# A nanobody on the helical face of an aryl-sulfate sulfotransferase

The surface covered by this nanobody was mostly helical, with small and nonpolar side chains set among charged ones and a loop trailing off toward the end of the chain. It belonged to an aryl-sulfate sulfotransferase from Hyphomicrobiales, of which the sequence here may be a single domain. All structures and outcomes described here came from a model's predictions, and none from an experiment.

Target sequence: MQPVVHKRSVIIGGHKTSISLEEAFWREVRAIADSRRMTVSALLREIDEARRTPNLSSAIRVYVLEHVRAQADAAHPRVAVSA

Starting nanobody: QVQLVESGGGSVQAGGSLRLSCAASGNTFRIVWMGWFRQAPGKEREGVAALVPDNGNTYYADSVKGRFTVSLDNAKNTVYLQMNSLKPEDTALYYCAAGILTFGGYSRSWSSNKYWGQGTQVTVSA

Modelled complex:
């Protein structure tokens, strides 16, 4: 079992920033970056620029969650039930 | 902001083919999937086909399997719908749609997290 959270230093927009992520989220970030043919730093910069929360680690977790849920939506290409 | 522009609709005889295009522009980083929906008069809008750019997975409604193909040009952020062996029941207004990330602005209804094009008419004559 991996420890719950790992602290990592990353460079975003030329600045060092510290993020704290569980390994499962970090693996998803790497997988998404690879799929988009981006570096992890470039993906994190996009998340940092788009986020609505003050905490980058939280924004990354929300990004991963929304990414996974949106892909599940694609498997059912229909208007949402409550629409 | 994401903008979707459809093209390629028109009139065709049964058995014919059409190819629809949808170009995405603006903040396309937020797009997770792109796809096609259609709405015939008096009916609910229904999903036709979808594609996930990140892994290339595609999905189709049973009514169009084997006849329609969705594909992507990543460089142009453009999704295509190749429609072959068209039938009169394929007549509808076809909409391009993109599923997007909201970064915490997400509602419980996943449908509210989509951008829609204005639609392009496809008419198939018997």
């Amino acid at each position: 079992m991996q420890p719950v959270v790992h602290k990592r230093s990353v460079i975003i927009g030329g600045h060092k920033t510290s993020i704290s992520l569980e390994e499962a989220f970090w693996r998803e970030v790497r997988a998404i970056a690879d799929s988009r043919r981006m570096t992890v730093s470039a993906l994190l910069r996009e998340i940092d620029e788009a986020r609505r929360t003050p905490n980058l680690s939280s924004a990354i977790r929300v990004y991963v969650l929304e990414h996974v849920r949106a892909q599940a939506d694609a498997a059912h290409p229909r208007v949402a039930v409550s629409a | 902001q994401v903008q979707l522009v459809e093209s390629g609709g028109g009139s065709v005889q049964a058995g014919g083919s059409l190819r629809l295009s949808c170009a995405a522009s603006g903040n396309t980083f937020r797009i997770v999937w792109m796809g096609w929906f259609r709405q015939a008069p008096g009916k609910e809008r229904e999903g036709v086909a979808a594609l996930v750019p990140d892994n290339g997975n595609t999905y189709y409604a049973d009514s169009v399997k084997g006849r329609f193909t969705v594909s992507l040009d990543n460089a142009k952020n453009t999704v295509y719908l190749q429609m072959n062996s068209l039938k009169p029941e394929d007549t509808a207004l076809y909409y391009c749609a993109a599923g997007i990330l909201t970064f915490g602005g997400y509602s419980r209804s996943w449908s509210s997290n989509k951008y829609w094009g204005q639609g392009t008419q496809v008419t198939v004559s018997a």

Residues are numbered sequentially along each chain, without an antibody numbering scheme. At the start, the binder's CDR1 reached target R36 and E46, and shared the stretch from A70 to A75 with CDR2. CDR3 lay against target Y63, E66 and H67, while the framework met the target loop from P77 to V79. A script chose the substitutions, and each round was built on the running best and compared with it.

## CDR2 and the neighborhood of target Q71

Round 1 changed D to S at position 54, L to F at position 101 and S to Y at position 111. Binder D54 had formed a salt bridge with target R36 and a hydrogen bond to H67. L101 had rested on target Y63, E66 and H67, and S111 had grazed A80 and A83.

The predicted effect was neutral, and the starting design remained the running best. In a shifted pose, S54 touched target I32 and hydrogen-bonded to Q71, F101 added target A70 to the leucine's partners, and Y111 found no lasting partner. The gains may have been offset by the loss of the salt bridge and of binder F29's packing on target L43 and E46.

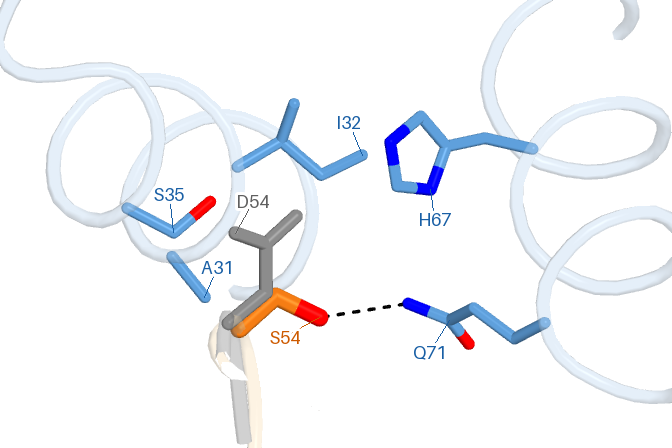
D to S at position 54 near target I32, H67 and Q71, with the old binder laid onto the new pose, the old side chain gray, the new one orange and target residues blue. The close-ups each come from a single predicted structure, whose polar contacts are dashed; only those that persist from model to model count as bonds in the text.

Round 2 changed D to T at position 54 and R to G at position 108. The aspartate had bound target R36 and H67, while the CDR3 arginine had no stable contact.

This pair was predicted to improve binding and became the running best. The pose moved, and T54 kept the hydrogen bond to target H67 while packing on A31. G108 stayed out of contact, and binder W33 picked up target D73. Threonine offers both a hydroxyl and a methyl group, which may suit this partly polar site, but its share could not be separated from the glycine's.

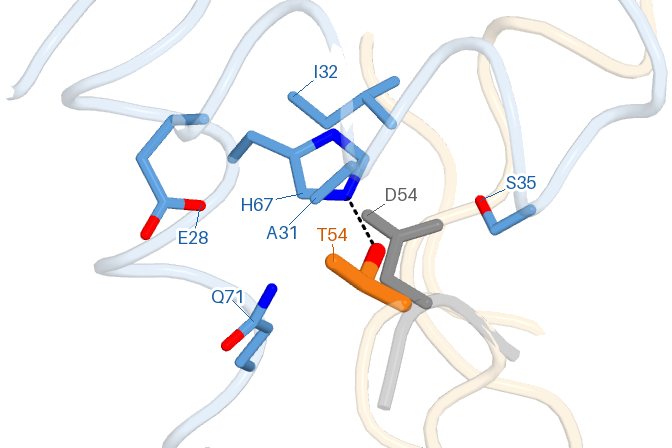
D to T at position 54 near target A31, I32 and H67, with the old binder laid onto the new pose.

Round 3 made one substitution, V to M at position 52, where the valine had packed against target Q71.

The calculation disfavored it, and the valine stayed. M52 still touched target Q71, but binder W33 lost target D73, binder A50 lost target A74, and binder A75 lost target R37. The longer side chain probably disturbed a close fit against the helix.

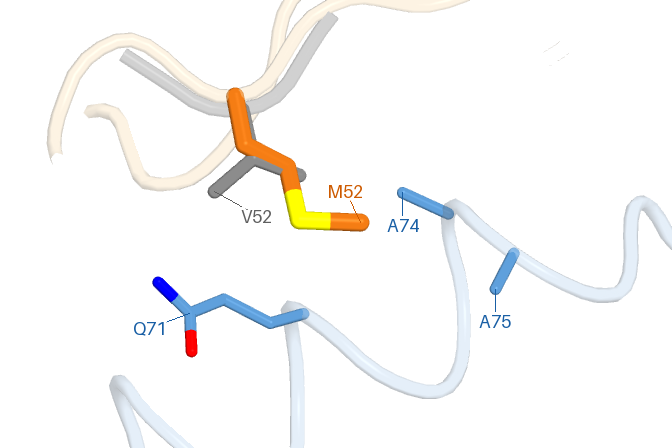
V to M at position 52 beside target Q71, A74 and A75.

## The loops facing target R36, A50 and R52

Round 4 changed F to S at position 29, F to P at position 103 and S to R at position 109. Binder F29 had packed on target M38, L43, E46 and Y63, with a backbone hydrogen bond to Y63. F103 had covered target A50, R51 and R52, and S109 had brushed V62.

The trio was predicted to boost binding and was carried forward as the running best. S29 hydrogen-bonded through its backbone to target R36, P103 retained only target A50, and R109 had no regular partner. Binder R30 gained a salt bridge with target E46, though it also approached the like-charged R36, and binder W110 gained packing on E46. Removing the aromatic rings may have let the loops settle differently, but no single substitution could be credited.

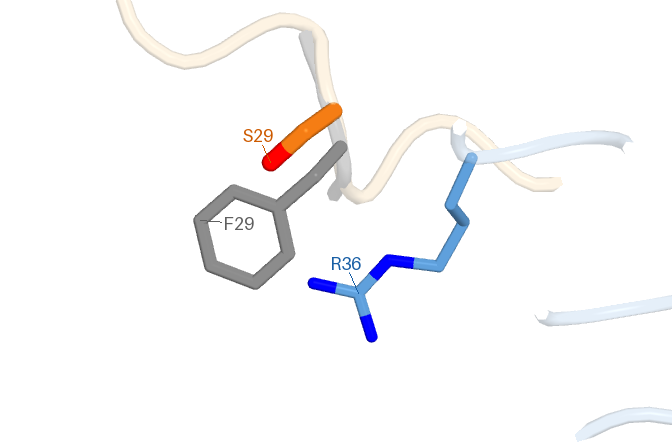
F to S at position 29 beside target R36, with the old binder laid onto the new pose.

Round 5 changed S to E at position 107, a CDR3 residue that had only skimmed target R52.

Predicted binding was essentially unchanged, so the serine was kept. E107 grazed target T53 and formed no salt bridge with R52. An opposite charge nearby was apparently not enough at such a peripheral position.

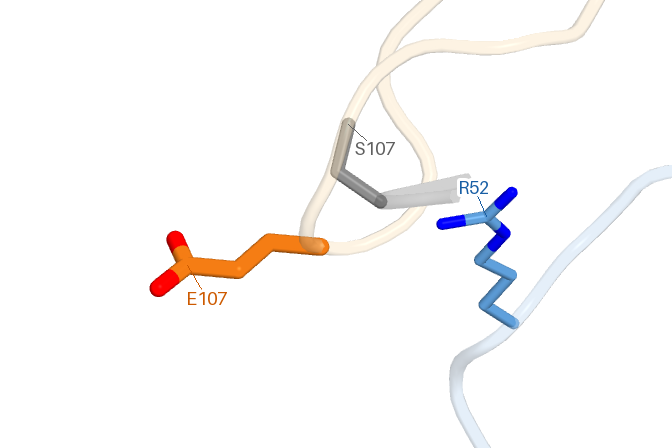
S to E at position 107 near target R52.

Round 6 changed P to M at position 103, where the proline had rested on target A50.

The calculation showed no preference, and the running best stood. M103 packed on the same alanine, while some CDR1 contacts were exchanged for others. The extra length found no additional partner, which may explain the tie.

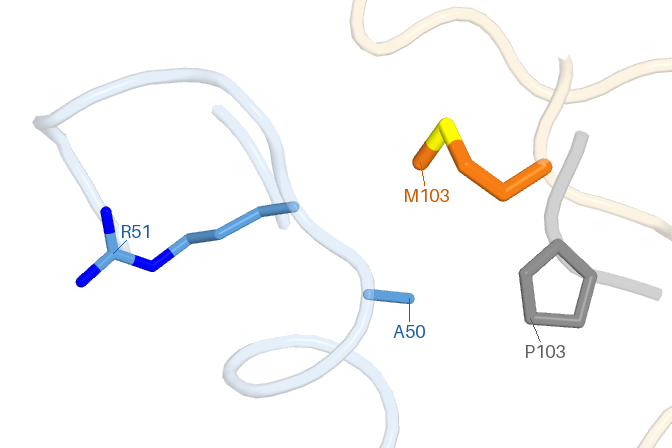
P to M at position 103 beside target A50 and R51.

Round 7 changed S to T at position 29, V to P at position 52 and S to T at position 112. Binder S29 had made a backbone hydrogen bond to target R36, V52 had packed on Q71, and S112 had lightly touched A70 and D73.

The predicted effect was strongly negative, and the set was dropped. The model could not place this binder reliably, so there were no new contacts to interpret. Proline restricts the backbone and might have distorted CDR2, but either threonine could also have contributed.

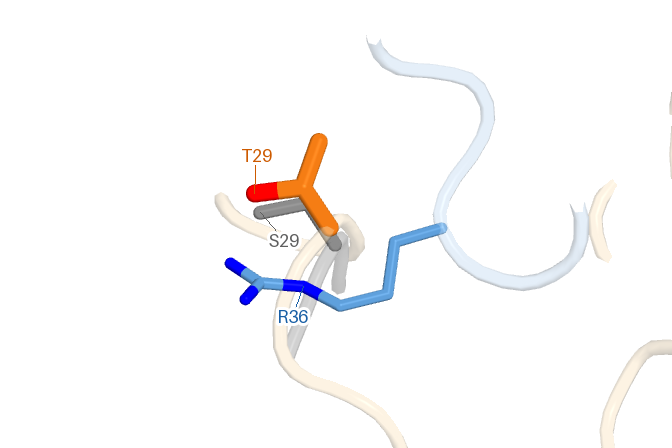
S to T at position 29, shown with target R36.

Round 8 changed T to R at position 54, G to P at position 105 and S to T at position 107. Binder T54 had packed on target A31 and I32, the backbone of G105 had hydrogen-bonded to R52, and S107 had lain at the fringe of that arginine.

The combination was neither favored nor disfavored by the calculation, and it was not kept. R54 retained its packing and added target H67, a salt bridge with E28 and a hydrogen bond to Q71. T107 packed on target R51 and R52. However, P105 lost the bond to R52 and binder W110 lost target E46, so gains and losses may have cancelled.

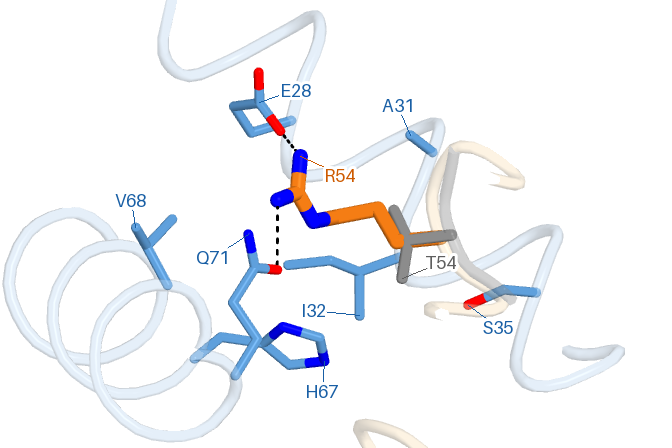
T to R at position 54 among target E28, A31, I32, H67 and Q71.

## The helix around target A70 and its flanks

Round 9 changed V to I at position 32, where the CDR1 valine had nestled against target H67, A70 and Q71.

This was predicted to impair binding, and the valine was retained. The isoleucine touched the same residues, and binder R109 even gained a salt bridge with target E66. The contacts did not explain the decline, although a snug site might have had little room for another carbon.

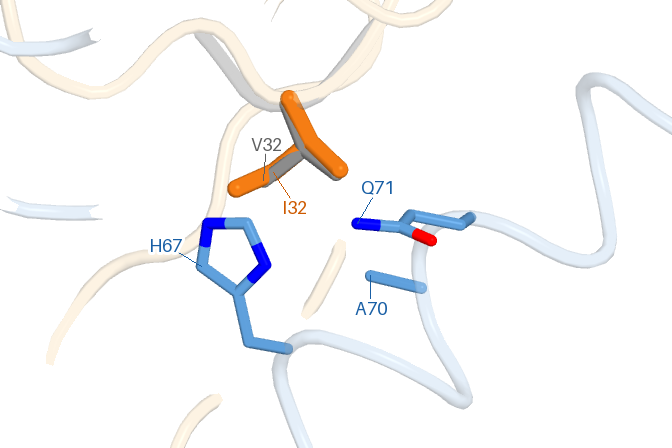
V to I at position 32 against target H67, A70 and Q71.

Round 10 changed S to D at position 29, Y to N at position 106 and S to G at position 107. The backbones of binder S29 and Y106 had hydrogen-bonded to target R36 and R52, respectively, and S107 had grazed R52.

Predicted binding held level, leaving the running best in place. D29 kept the backbone bond and added a salt bridge with target R36, N106 lost contact, and G107 remained marginal. Binder G47 also lost its backbone bond with target P77. These losses may have absorbed any benefit from the charge pair.

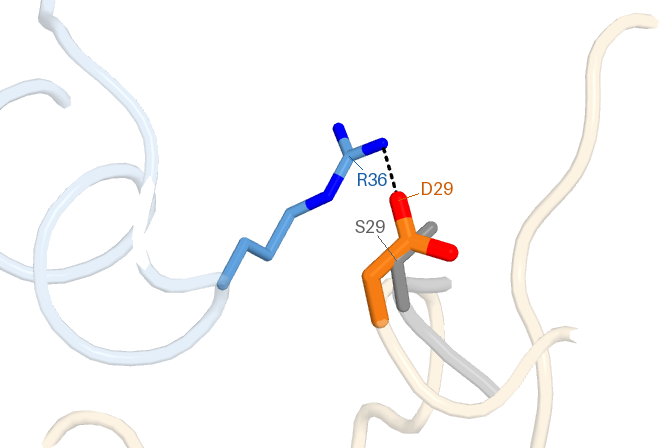
S to D at position 29 beside target R36.

Round 11 changed G to L at position 99 and W to F at position 110. The glycine had made no persistent contact, whereas the tryptophan had spread across target E46, I47, A50, Y63 and E66.

The net predicted effect was neutral, and the pair was not adopted. L99 packed on target A70, while F110 held only I47 and Y63. Binder G47 again lost its bond with target P77. The smaller ring covered less surface, possibly trading one area of packing for another.

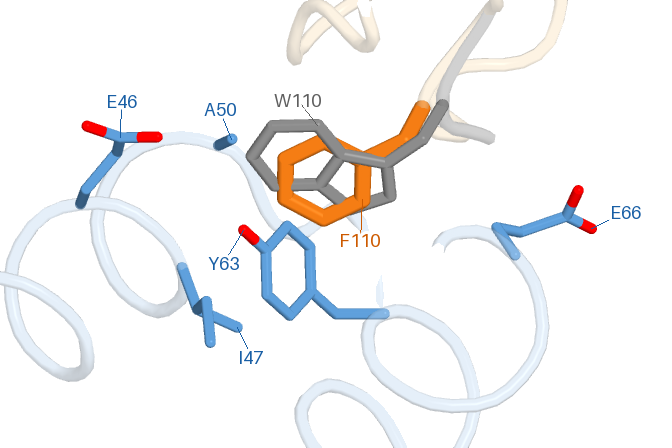
W to F at position 110 among target E46, I47, A50, Y63 and E66.

Round 12 changed G to L at position 99 alone, at the site where glycine had lacked a target partner.

The calculation favored this substitution, which entered the running best. L99 packed on target A70, and binder K114 gained a hydrogen bond to the backbone of target R78, although the G47 bond was lost. Leucine probably filled unused space over the small alanine. Because round 11 differed only at position 110, the comparison suggested that replacing the tryptophan had erased this gain.

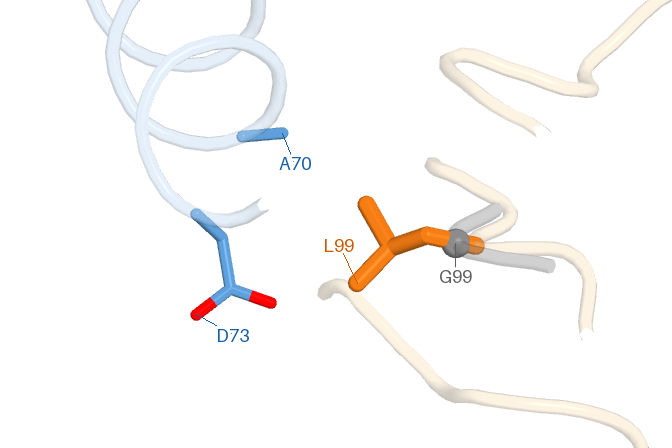
G to L at position 99 beside target A70 and D73.

Round 13 changed V to N at position 32 and S to D at position 107. Binder V32 had packed on target H67, A70 and Q71, and S107 had made glancing contact with R52.

Together they were predicted to diminish binding sharply, and both were discarded. N32 made hydrogen bonds to target H67 and Q71 and still touched A70, while D107 merely brushed R52 and T53. Binder L101 lost target Y63 and E66, and K114 lost its bond to R78. Since glutamate had been tolerated at 107, the polar amide at 32 was the likelier cause, though it was not tested alone.

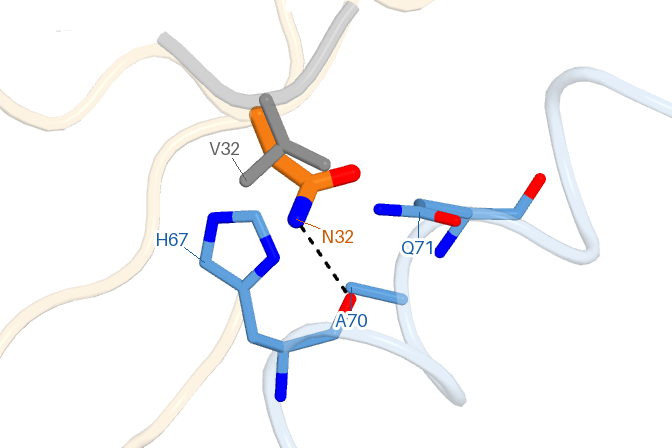
V to N at position 32 against target H67, A70 and Q71.

## The rims at target R36 and R52

Round 14 changed S to K at position 29, P to L at position 103 and G to V at position 105. Binder S29 had hydrogen-bonded to target R36 through both backbone and side chain, P103 had packed on A50, and G105 had skimmed R52.

The calculation heavily disfavored the set, and the running best stood. K29 kept only the backbone bond, L103 stayed on target A50, and V105 made a backbone bond to R52. Binder T54 traded target A31 and S35 for Q71, and W110 lost target I47. Lysine near an arginine may have been unwelcome, but crowding in CDR3 was also plausible.

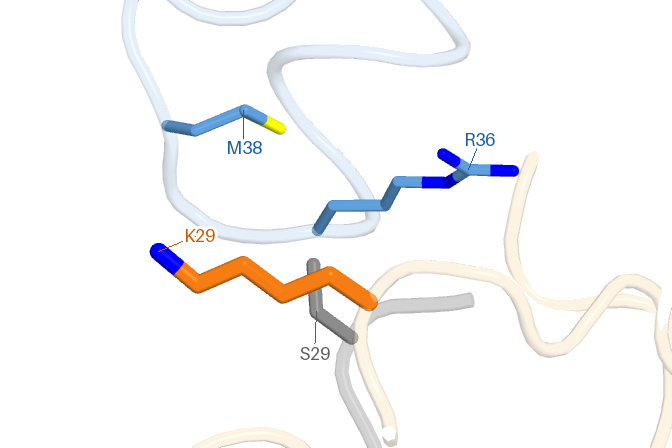
S to K at position 29 near target R36 and M38.

Round 15 changed R to S at position 30, Y to S at position 106 and S to T at position 107. Binder R30 had paired with target E46 while lying near the positive R36, and the other two had only grazed R52.

The predicted effect was negligible, and nothing was carried forward. S30 faintly touched target R36, S106 made a backbone bond to R52, and T107 stayed peripheral. Losing an attraction and a repulsion together may have left the balance intact.

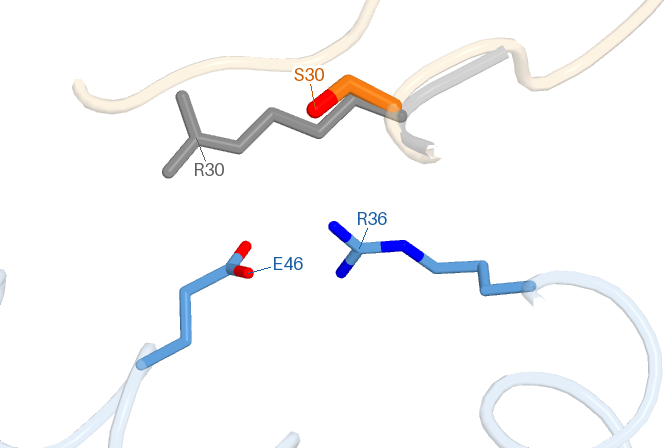
R to S at position 30 near target R36 and E46.

Round 16 changed S to H at position 107, where the serine had sat at the edge of target R52.

Binding was predicted to stay much the same, and the serine remained. H107 touched the arginine just as lightly, consistent with a position that contributed little.

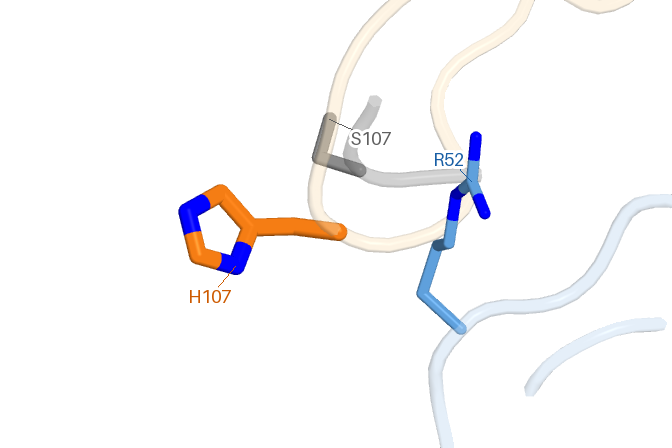
S to H at position 107 near target R52.

## The interface as a whole

The best design overall came from round 12. It carried S29, T54, L99, P103, G108 and R109, and was predicted to bind far better than the start, with moderate confidence in the modelled interface.

Final nanobody: QVQLVESGGGSVQAGGSLRLSCAASGNTSRIVWMGWFRQAPGKEREGVAALVPTNGNTYYADSVKGRFTVSLDNAKNTVYLQMNSLKPEDTALYYCAALILTPGGYSGRWSSNKYWGQGTQVTVSA

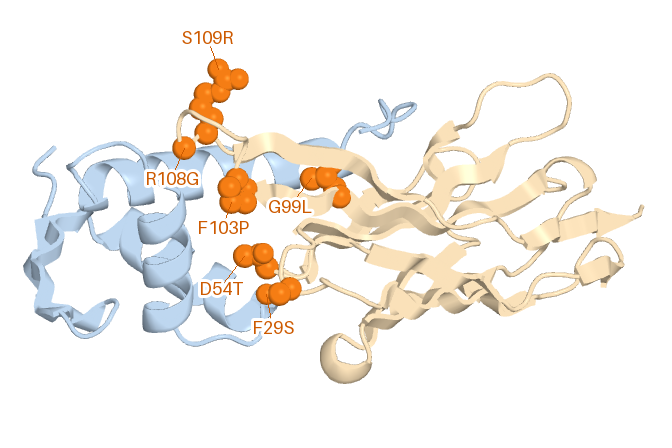
The final complex, with the target pale blue, the binder pale orange and the side chains that differ from the start as orange spheres.

The predictions favored close nonpolar packing along the target helix from Y63 to A75. Binder positions 32 and 52 did best with compact valines, position 99 with leucine over target A70, and position 110 with tryptophan spanning target I47, A50, Y63 and E66. Binder W33, Y59 and L101 completed this core, while F37, R45 and K114 held the target's trailing loop.

At the edges, the favored design had serine at 29 bonding to target R36 and threonine at 54 against target A31, I32 and S35, though neither was tested alone. Position 103 accepted proline or methionine, and position 107 showed little preference. The predictions argued against enlarging either valine or shrinking W110 and, less certainly, against asparagine at 32, proline at 52 or lysine at 29. They gave no reliable reward for added salt bridges or hydrogen bonds when packing elsewhere was lost.